The starting design was a 79-residue helical minibinder, modelled with its second and third helices lying against the target, a cyclic-phosphate processing Receiver domain-containing protein from Micrococcales.

Target sequence: MVLVDDTRDFKDGRPAVTARTSAEAVALLQRLDRTTIDELWLDYDLGFGDTAQPVVDHLVAAAAYGTPQEVGTIRVHSSNIRHGQRICAELVAAGYPARRSYGAGLFVRARWSPA

Starting binder sequence: SEAERRYVARVRRAAEEIAKKGPYGQGFLSVVLLFAEKIARLERRGDTETLERLMAAFRATVARMLEVFPEARGIVYNN

Here is the predicted structure of the unmutated complex.
């Protein structure tokens, strides 16, 4: 399971590999190129002007090349309705099993990590 | 084609400049580098059909990048 979200984690404590920026997420997906991802969760707005758009563009590029990311489902859980609907549509058009998620109670703010 | 190779090179330079602006620029640089590698592979293989699809996706990605970083348009389109 992969979560792309700048500030939150799953409330139920399910194991997830988390990326907090678009650059981290793209790098993570590249490392997982031949690994099946059961669920990929995307938030659109990642803070400081960053968004999930490069992640979506990576996924579209992989599909266009003929080697789509192996993912069981993609869930767009962004409160940004317009961009969330748009990137979900872009992913579906590329052939991915993507849908919007509105599970507001699924997340908590991430604990501050010591740097 | 040579024109397409030059276009890709200009986009890569633009992405390198915007990567200095923070994580969003770095995300686009990562994607541009992946596109460039795949485009080069398809050109070597002569897979024109896949190359056309990938170039269309690449141009769409560039358009989105330039909506966010309009200052990079000069690098992409003028040299």
């Amino acid at each position: 399971m992969v979560l792309v979200d700048d500030t939150r984690d799953f409330k139920d404590g399910r194991p997830a590999v988390t990326a907090r920026t678009s650059a981290e997420a793209v790098a993570l997906l590249q490392r997982l190129d031949r690994t099946t991802i059961d669920e990929l969760w995307l938030d659109y707005d990642l803070g400081f002007g960053d968004t999930a758009q490069p992640v979506v563009d990576h996924l579209v590029a992989a599909a266009a090349y003929g080697t789509p990311q192996e993912v069981g489902t993609i869930r767009v859980h962004s409160s940004n309705i317009r961009h969330g609907q748009r990137i979900c549509a872009e992913l579906v058009a590329a052939g991915y099993p993507a849908r919007r998620s509105y599970g507001a109670g699924l997340f908590v703010r991430a604990r501050w990590s010591p740097a | 084609s040579e024109a397409e190779r030059r276009y890709v090179a200009r986009v890569r330079r633009a992405a390198e400049e915007i990567a200095k602006k923070g994580p969003y620029g770095q995300g686009f640089l990562s994607v541009v580098l992946l596109f460039a590698e795949k485009i080069a592979r398809l050109e070597r293989r002569g897979d024109t059909e896949t190359l056309e699809r990938l170039m269309a996706a690449f141009r769409a990605t560039v358009a989105r990048m330039l909506e966010v970083f309009p200052e990079a348009r000069g690098i992409v389109y003028n040299n």

Binder helix 2 ran from the target's Gly49–Thr51 loop along the helix bearing Pro54, Asp57, His58, Ala61 and Tyr65, and binder helix 3 met the same target helix. All structures described here, and all gains, losses and ties, were computed rather than measured. Each round compared one swap with the baseline, the best design up to that point.

Round 1 tested Gly27→Ala in binder helix 2, where glycine only grazed the target's Ser22, Ala23 and Pro54. The variant ranked far better and became the baseline. Alanine sat firmly against those residues, although binder Pro23 lost target Thr21 and binder Leu34 lost target Gln30. The added methyl probably filled a small gap, and alanine also favors a helix more than glycine does.

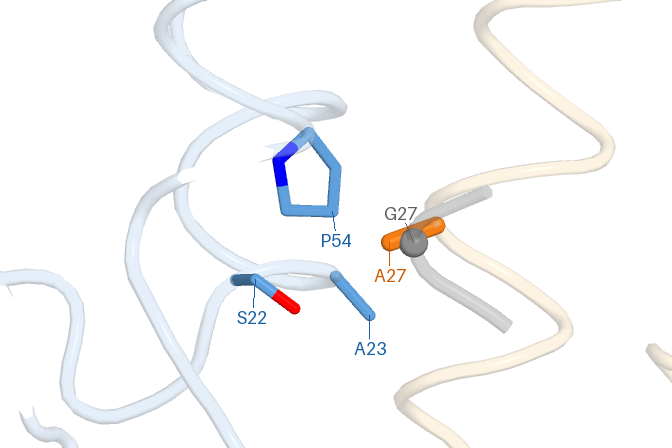
Gly27→Ala, with the old side chain in gray, the new one in orange, and target Ser22, Ala23 and Pro54 in blue. In every panel, a dashed line is a polar contact in that particular model; the text goes by what most predictions agree on, which may be fewer bonds.

In round 2, Leu34→Glu replaced a helix 2 leucine that rested on target His58. Predicted affinity was higher, and the swap was kept. Glutamate preserved that packing and hydrogen-bonded to target Gln30 and His58, while binder Ser30 gained a backbone hydrogen bond with Gln30. This polar patch seemed to prefer a partner able to accept hydrogen bonds.

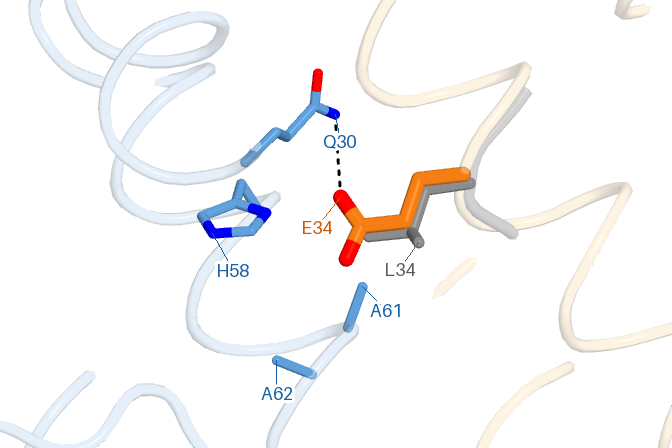
Leu34→Glu beside target Gln30, His58, Ala61 and Ala62.

Round 3, Phe28→Tyr, added a hydroxyl to a helix 2 ring lying against target Pro54. The ranking was essentially unchanged, so the baseline stood. Tyrosine made the same contact, and its hydroxyl apparently found no partner on the target.

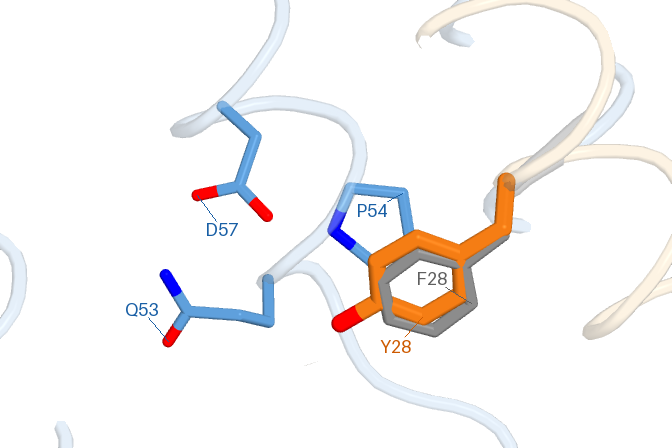
Phe28→Tyr near target Gln53, Pro54 and Asp57.

Round 4 made the same chemical change farther along the helix, Phe35→Tyr, where the ring covered target Ala61. It ranked about level with the baseline and was not retained. The ring still covered Ala61, whose methyl offers a hydroxyl no hydrogen bond.

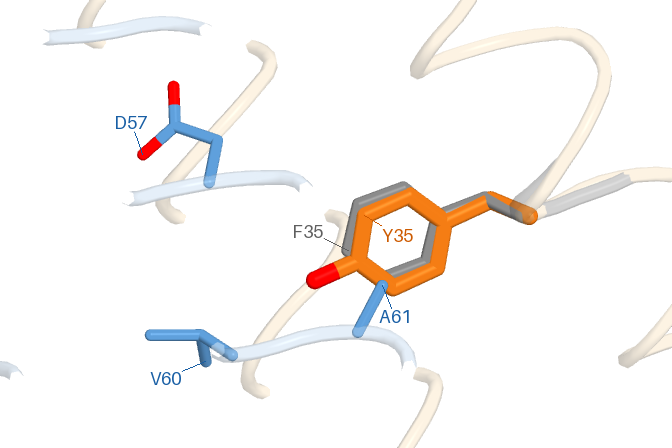
Phe35→Tyr with target Asp57, Val60 and Ala61.

Round 5 introduced Thr61→Trp in helix 3, at a threonine touching target Asp57. Predicted affinity was far lower, and threonine stayed. Tryptophan both touched and hydrogen-bonded to Asp57, but binder Val31 parted from target His58, and binder Leu54 from target Ala61. The bulky indole may have propped the helices apart, costing more than its hydrogen bond returned.

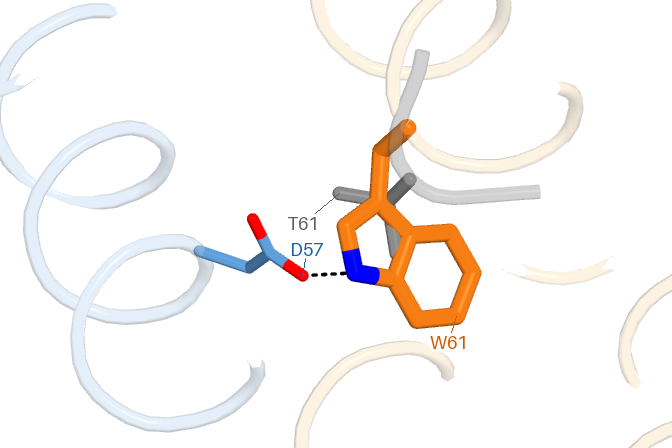
Thr61→Trp opposite target Asp57.

In round 6, Val31→Phe altered a helix 2 valine nestled among target Val26, Pro54, Asp57 and His58. The design ranked far worse and was set aside. Phenylalanine reached only target Ala61, and binder Tyr24 lost its hold on target Asp50 and Thr51. The ring was probably too large for the valine's site and disturbed the seating of the helix.

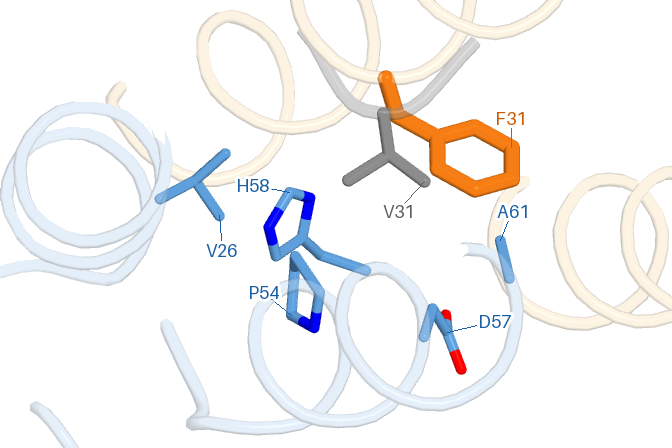
Val31→Phe with target Val26, Pro54, Asp57, His58 and Ala61.

Round 7 tried Leu54→Val in helix 3, where leucine met target Ala61, Ala64 and Tyr65. Predicted affinity hardly moved, and leucine was retained. The shorter valine kept Ala64 and Tyr65 but lost Ala61, suggesting that this particular contact contributed little.

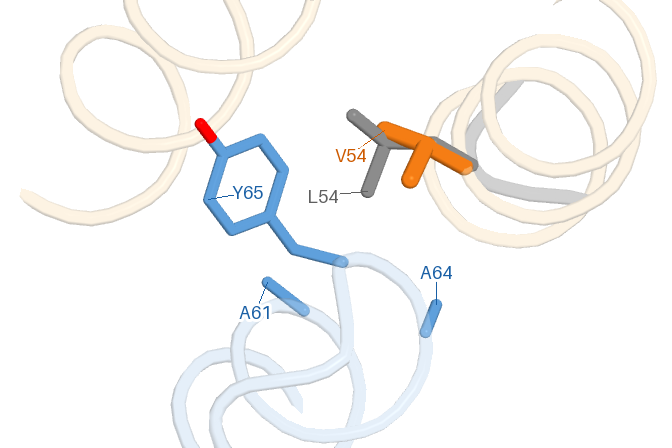
Leu54→Val facing target Ala61, Ala64 and Tyr65.

Round 8 examined Tyr24→Gln early in helix 2, where tyrosine lay against target Asp50, Thr51 and Pro54 and hydrogen-bonded to Thr51. The result was a near tie, leaving the baseline in place. Glutamine kept the Asp50 contact and the hydrogen bond but not the other packing, and binder Arg64 came near the like-charged target Arg86. The aromatic ring appeared dispensable.

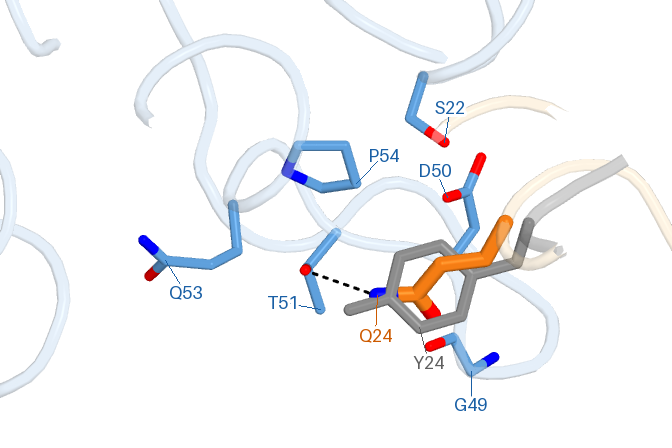
Tyr24→Gln near target Gly49, Asp50, Thr51 and Pro54.

In round 9, Ala27→His replaced the binder alanine seated against target Ser22, Ala23 and Pro54. Predicted affinity was much lower, so alanine remained. Histidine hydrogen-bonded to Ser22 and touched Pro54 but lost Ala23, and binder Tyr24 came away from target Asp50 and Thr51. Elsewhere, binder Lys38 reached target Ala61, and binder Arg64 met target Glu90 and neared Arg86. These scattered changes suggested that the binder had shifted because a space suited to a methyl could not hold an imidazole.

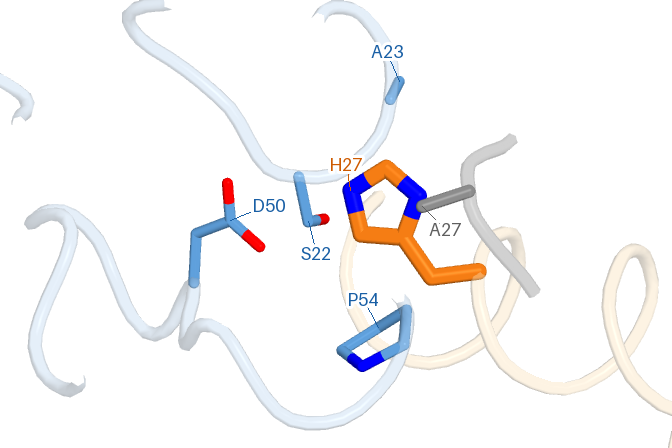
Ala27→His with target Ser22, Ala23, Asp50 and Pro54.

Round 10 applied Arg64→His to a helix 3 arginine that touched target Gln53 and formed a salt bridge with Asp57. It ranked about the same and was not adopted. Histidine lay against both residues and hydrogen-bonded to them, plausibly offsetting the lost charge pair.

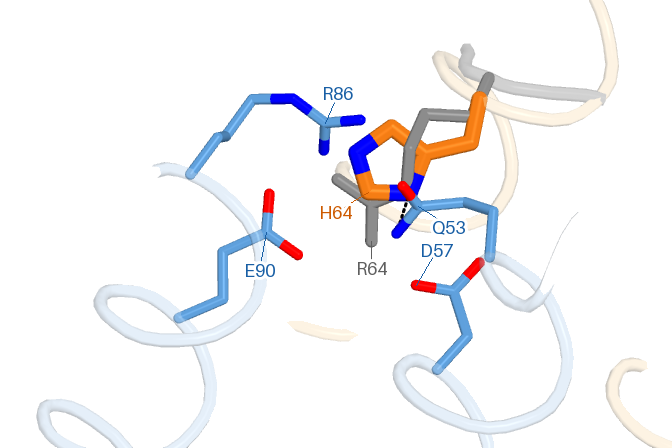
Arg64→His near target Gln53, Asp57, Arg86 and Glu90.

Round 11 returned to the binder ring on target Pro54 with Phe28→Val. There was no appreciable change in rank, and phenylalanine stayed. Valine only brushed Pro54, binder Tyr24 lost its hydrogen bond to target Thr51, and binder Ser30 exchanged its backbone hydrogen bond with target Gln30 for a side-chain one. Together with the tyrosine variant, this implied that little depended on the exact side chain at position 28.

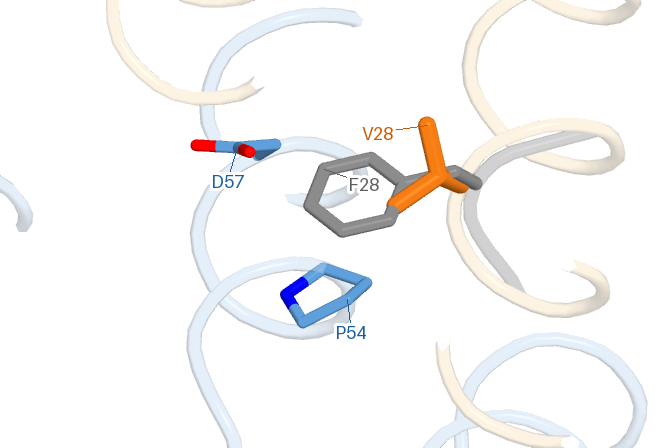
Phe28→Val beside target Pro54 and Asp57.

In round 12, Glu4→Ile changed a helix 1 residue that had no lasting contact with the target. This variant ranked better and was carried forward as the baseline. Isoleucine made no such contact either, so the interface did not explain the gain. An effect on the binder's own fold or charge was possible.

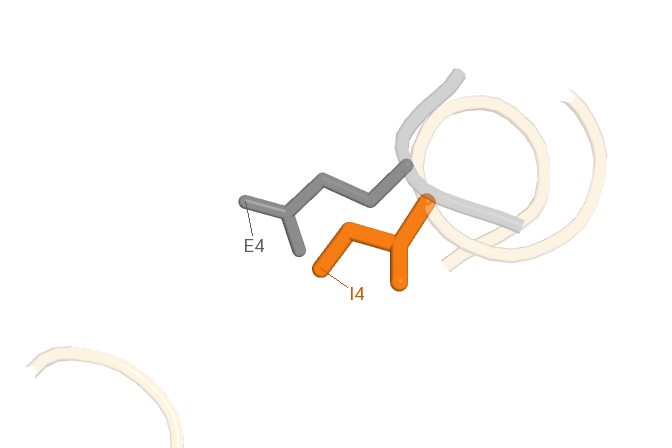
Glu4→Ile, with no target residue close enough to be drawn.

Round 13 repeated Arg64→His on the Ile4 baseline, where arginine still touched target Gln53 and paired with Asp57. Predicted affinity was again similar, and arginine was kept. Histidine hydrogen-bonded to both residues, this time packing only against Gln53. Neutral hydrogen bonds once more seemed an adequate substitute for the salt bridge.

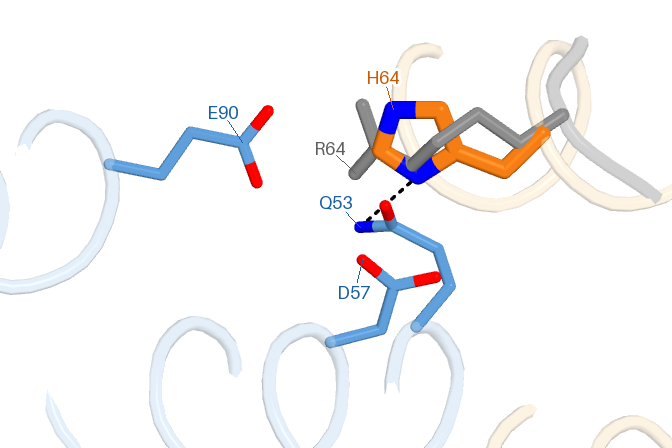
Arg64→His with target Gln53, Asp57 and Glu90.

Round 14 tested Thr50→Met in helix 3, where threonine leaned on target Tyr65. The two designs ranked about equally, and the baseline held. Methionine also met Tyr65, while binder Leu54 lost target Ala61. The longer side chain reached no new partner, which may be why it added nothing.

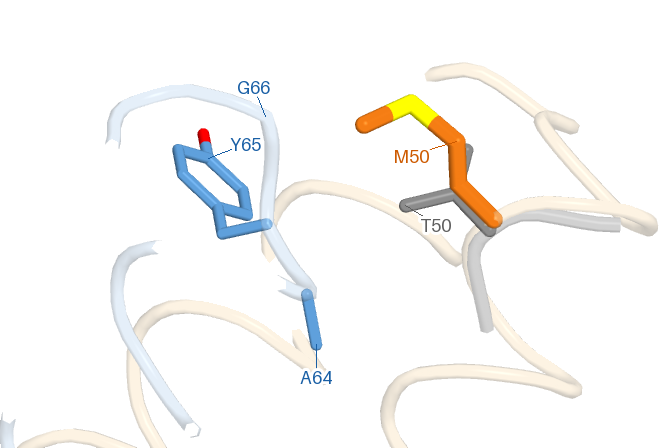
Thr50→Met near target Ala64, Tyr65 and Gly66.

In round 15, Arg64→Asn shortened the binder side chain that engaged target Gln53 and Asp57. The effect on predicted affinity was negligible, and the swap was dropped. Asparagine touched Gln53 and hydrogen-bonded to Asp57. Binder Tyr24 traded target Asp50 and Thr51 for Gln53, while binder Pro23 regained target Thr21 and a backbone hydrogen bond with Ser22. As with histidine, a hydrogen-bond donor appeared sufficient opposite Asp57.

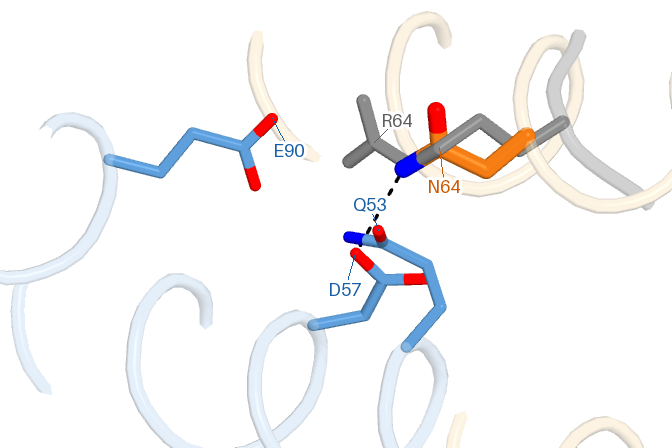
Arg64→Asn facing target Gln53, Asp57 and Glu90.

Round 16 made the swap Tyr24→Ile at the binder tyrosine that contacted target Asp50, Thr51 and Pro54. Its rank was comparable to that of the baseline, which was retained. Isoleucine kept Asp50 and Pro54 but gave up Thr51 and its hydrogen bond. Binder Pro23 picked up target Thr21, and binder Arg64 formed a salt bridge with target Glu90. Either the bond to Thr51 mattered little or these additions compensated.

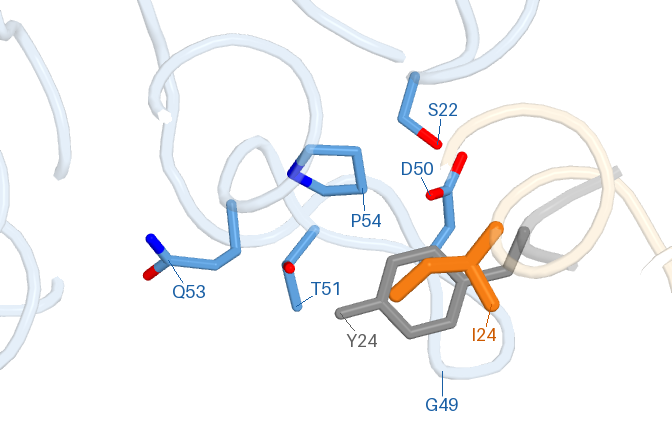
Tyr24→Ile beside target Gly49, Asp50, Thr51 and Pro54.

Round 17 placed Lys38→Tyr in helix 2, where lysine lay along target Tyr65. Predicted affinity stayed much the same, and the swap was not kept. Tyrosine spread over target Ala61, Ala62 and Tyr65, and binder Thr61 gained a hydrogen bond to target Asp57, but binder Leu54 lost Ala61. Packing may have been redistributed more than improved.

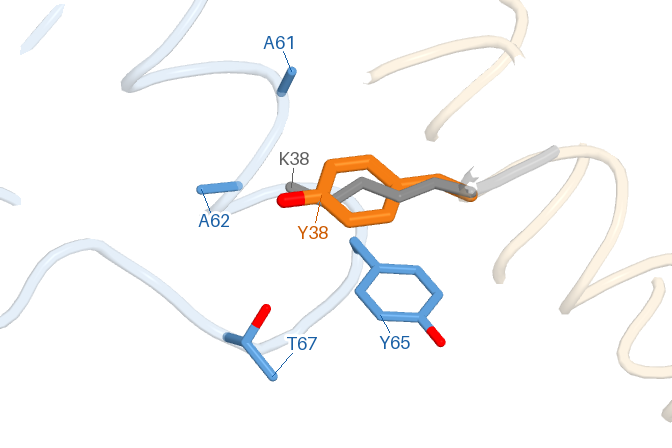
Lys38→Tyr with target Ala61, Ala62, Tyr65 and Thr67.

The best design overall combined Gly27→Ala, Leu34→Glu and Glu4→Ile. It ranked far better than the start, and its interface was predicted with confidence.

Final binder sequence: SEAIRRYVARVRRAAEEIAKKGPYGQAFLSVVLEFAEKIARLERRGDTETLERLMAAFRATVARMLEVFPEARGIVYNN

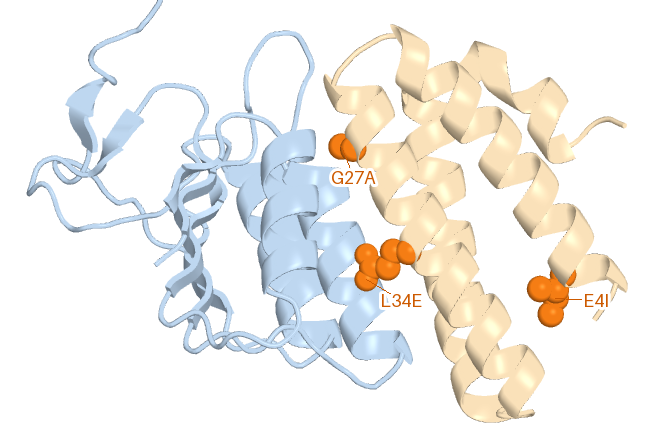
The whole final complex, with the target in pale blue, the binder in pale orange, and the changed side chains Ile4, Ala27 and Glu34 as orange spheres.

Overall, the predictions favored a close fit of binder helix 2, built on compact side chains. Alanine at position 27 suited target Ser22, Ala23 and Pro54 far better than glycine or histidine did, and valine at 31 fitted among target Val26, Pro54, Asp57 and His58. At binder position 34, a glutamate hydrogen-bonding to target Gln30 and His58 was preferred to leucine. Away from the interface, isoleucine was favored at position 4 for reasons that remained unclear.

The surrounding binder positions were more permissive. Position 64 accepted each polar partner tried for target Asp57, positions 24 and 28 tolerated the loss of their rings, and positions 35, 38, 50 and 54 took alternatives that still covered the target's Ala61–Tyr65 stretch. What the predictions disfavored was a bulky ring at binder position 27, 31 or 61, each of which came with lost contacts elsewhere and a far worse rank, even where the ring made a hydrogen bond of its own.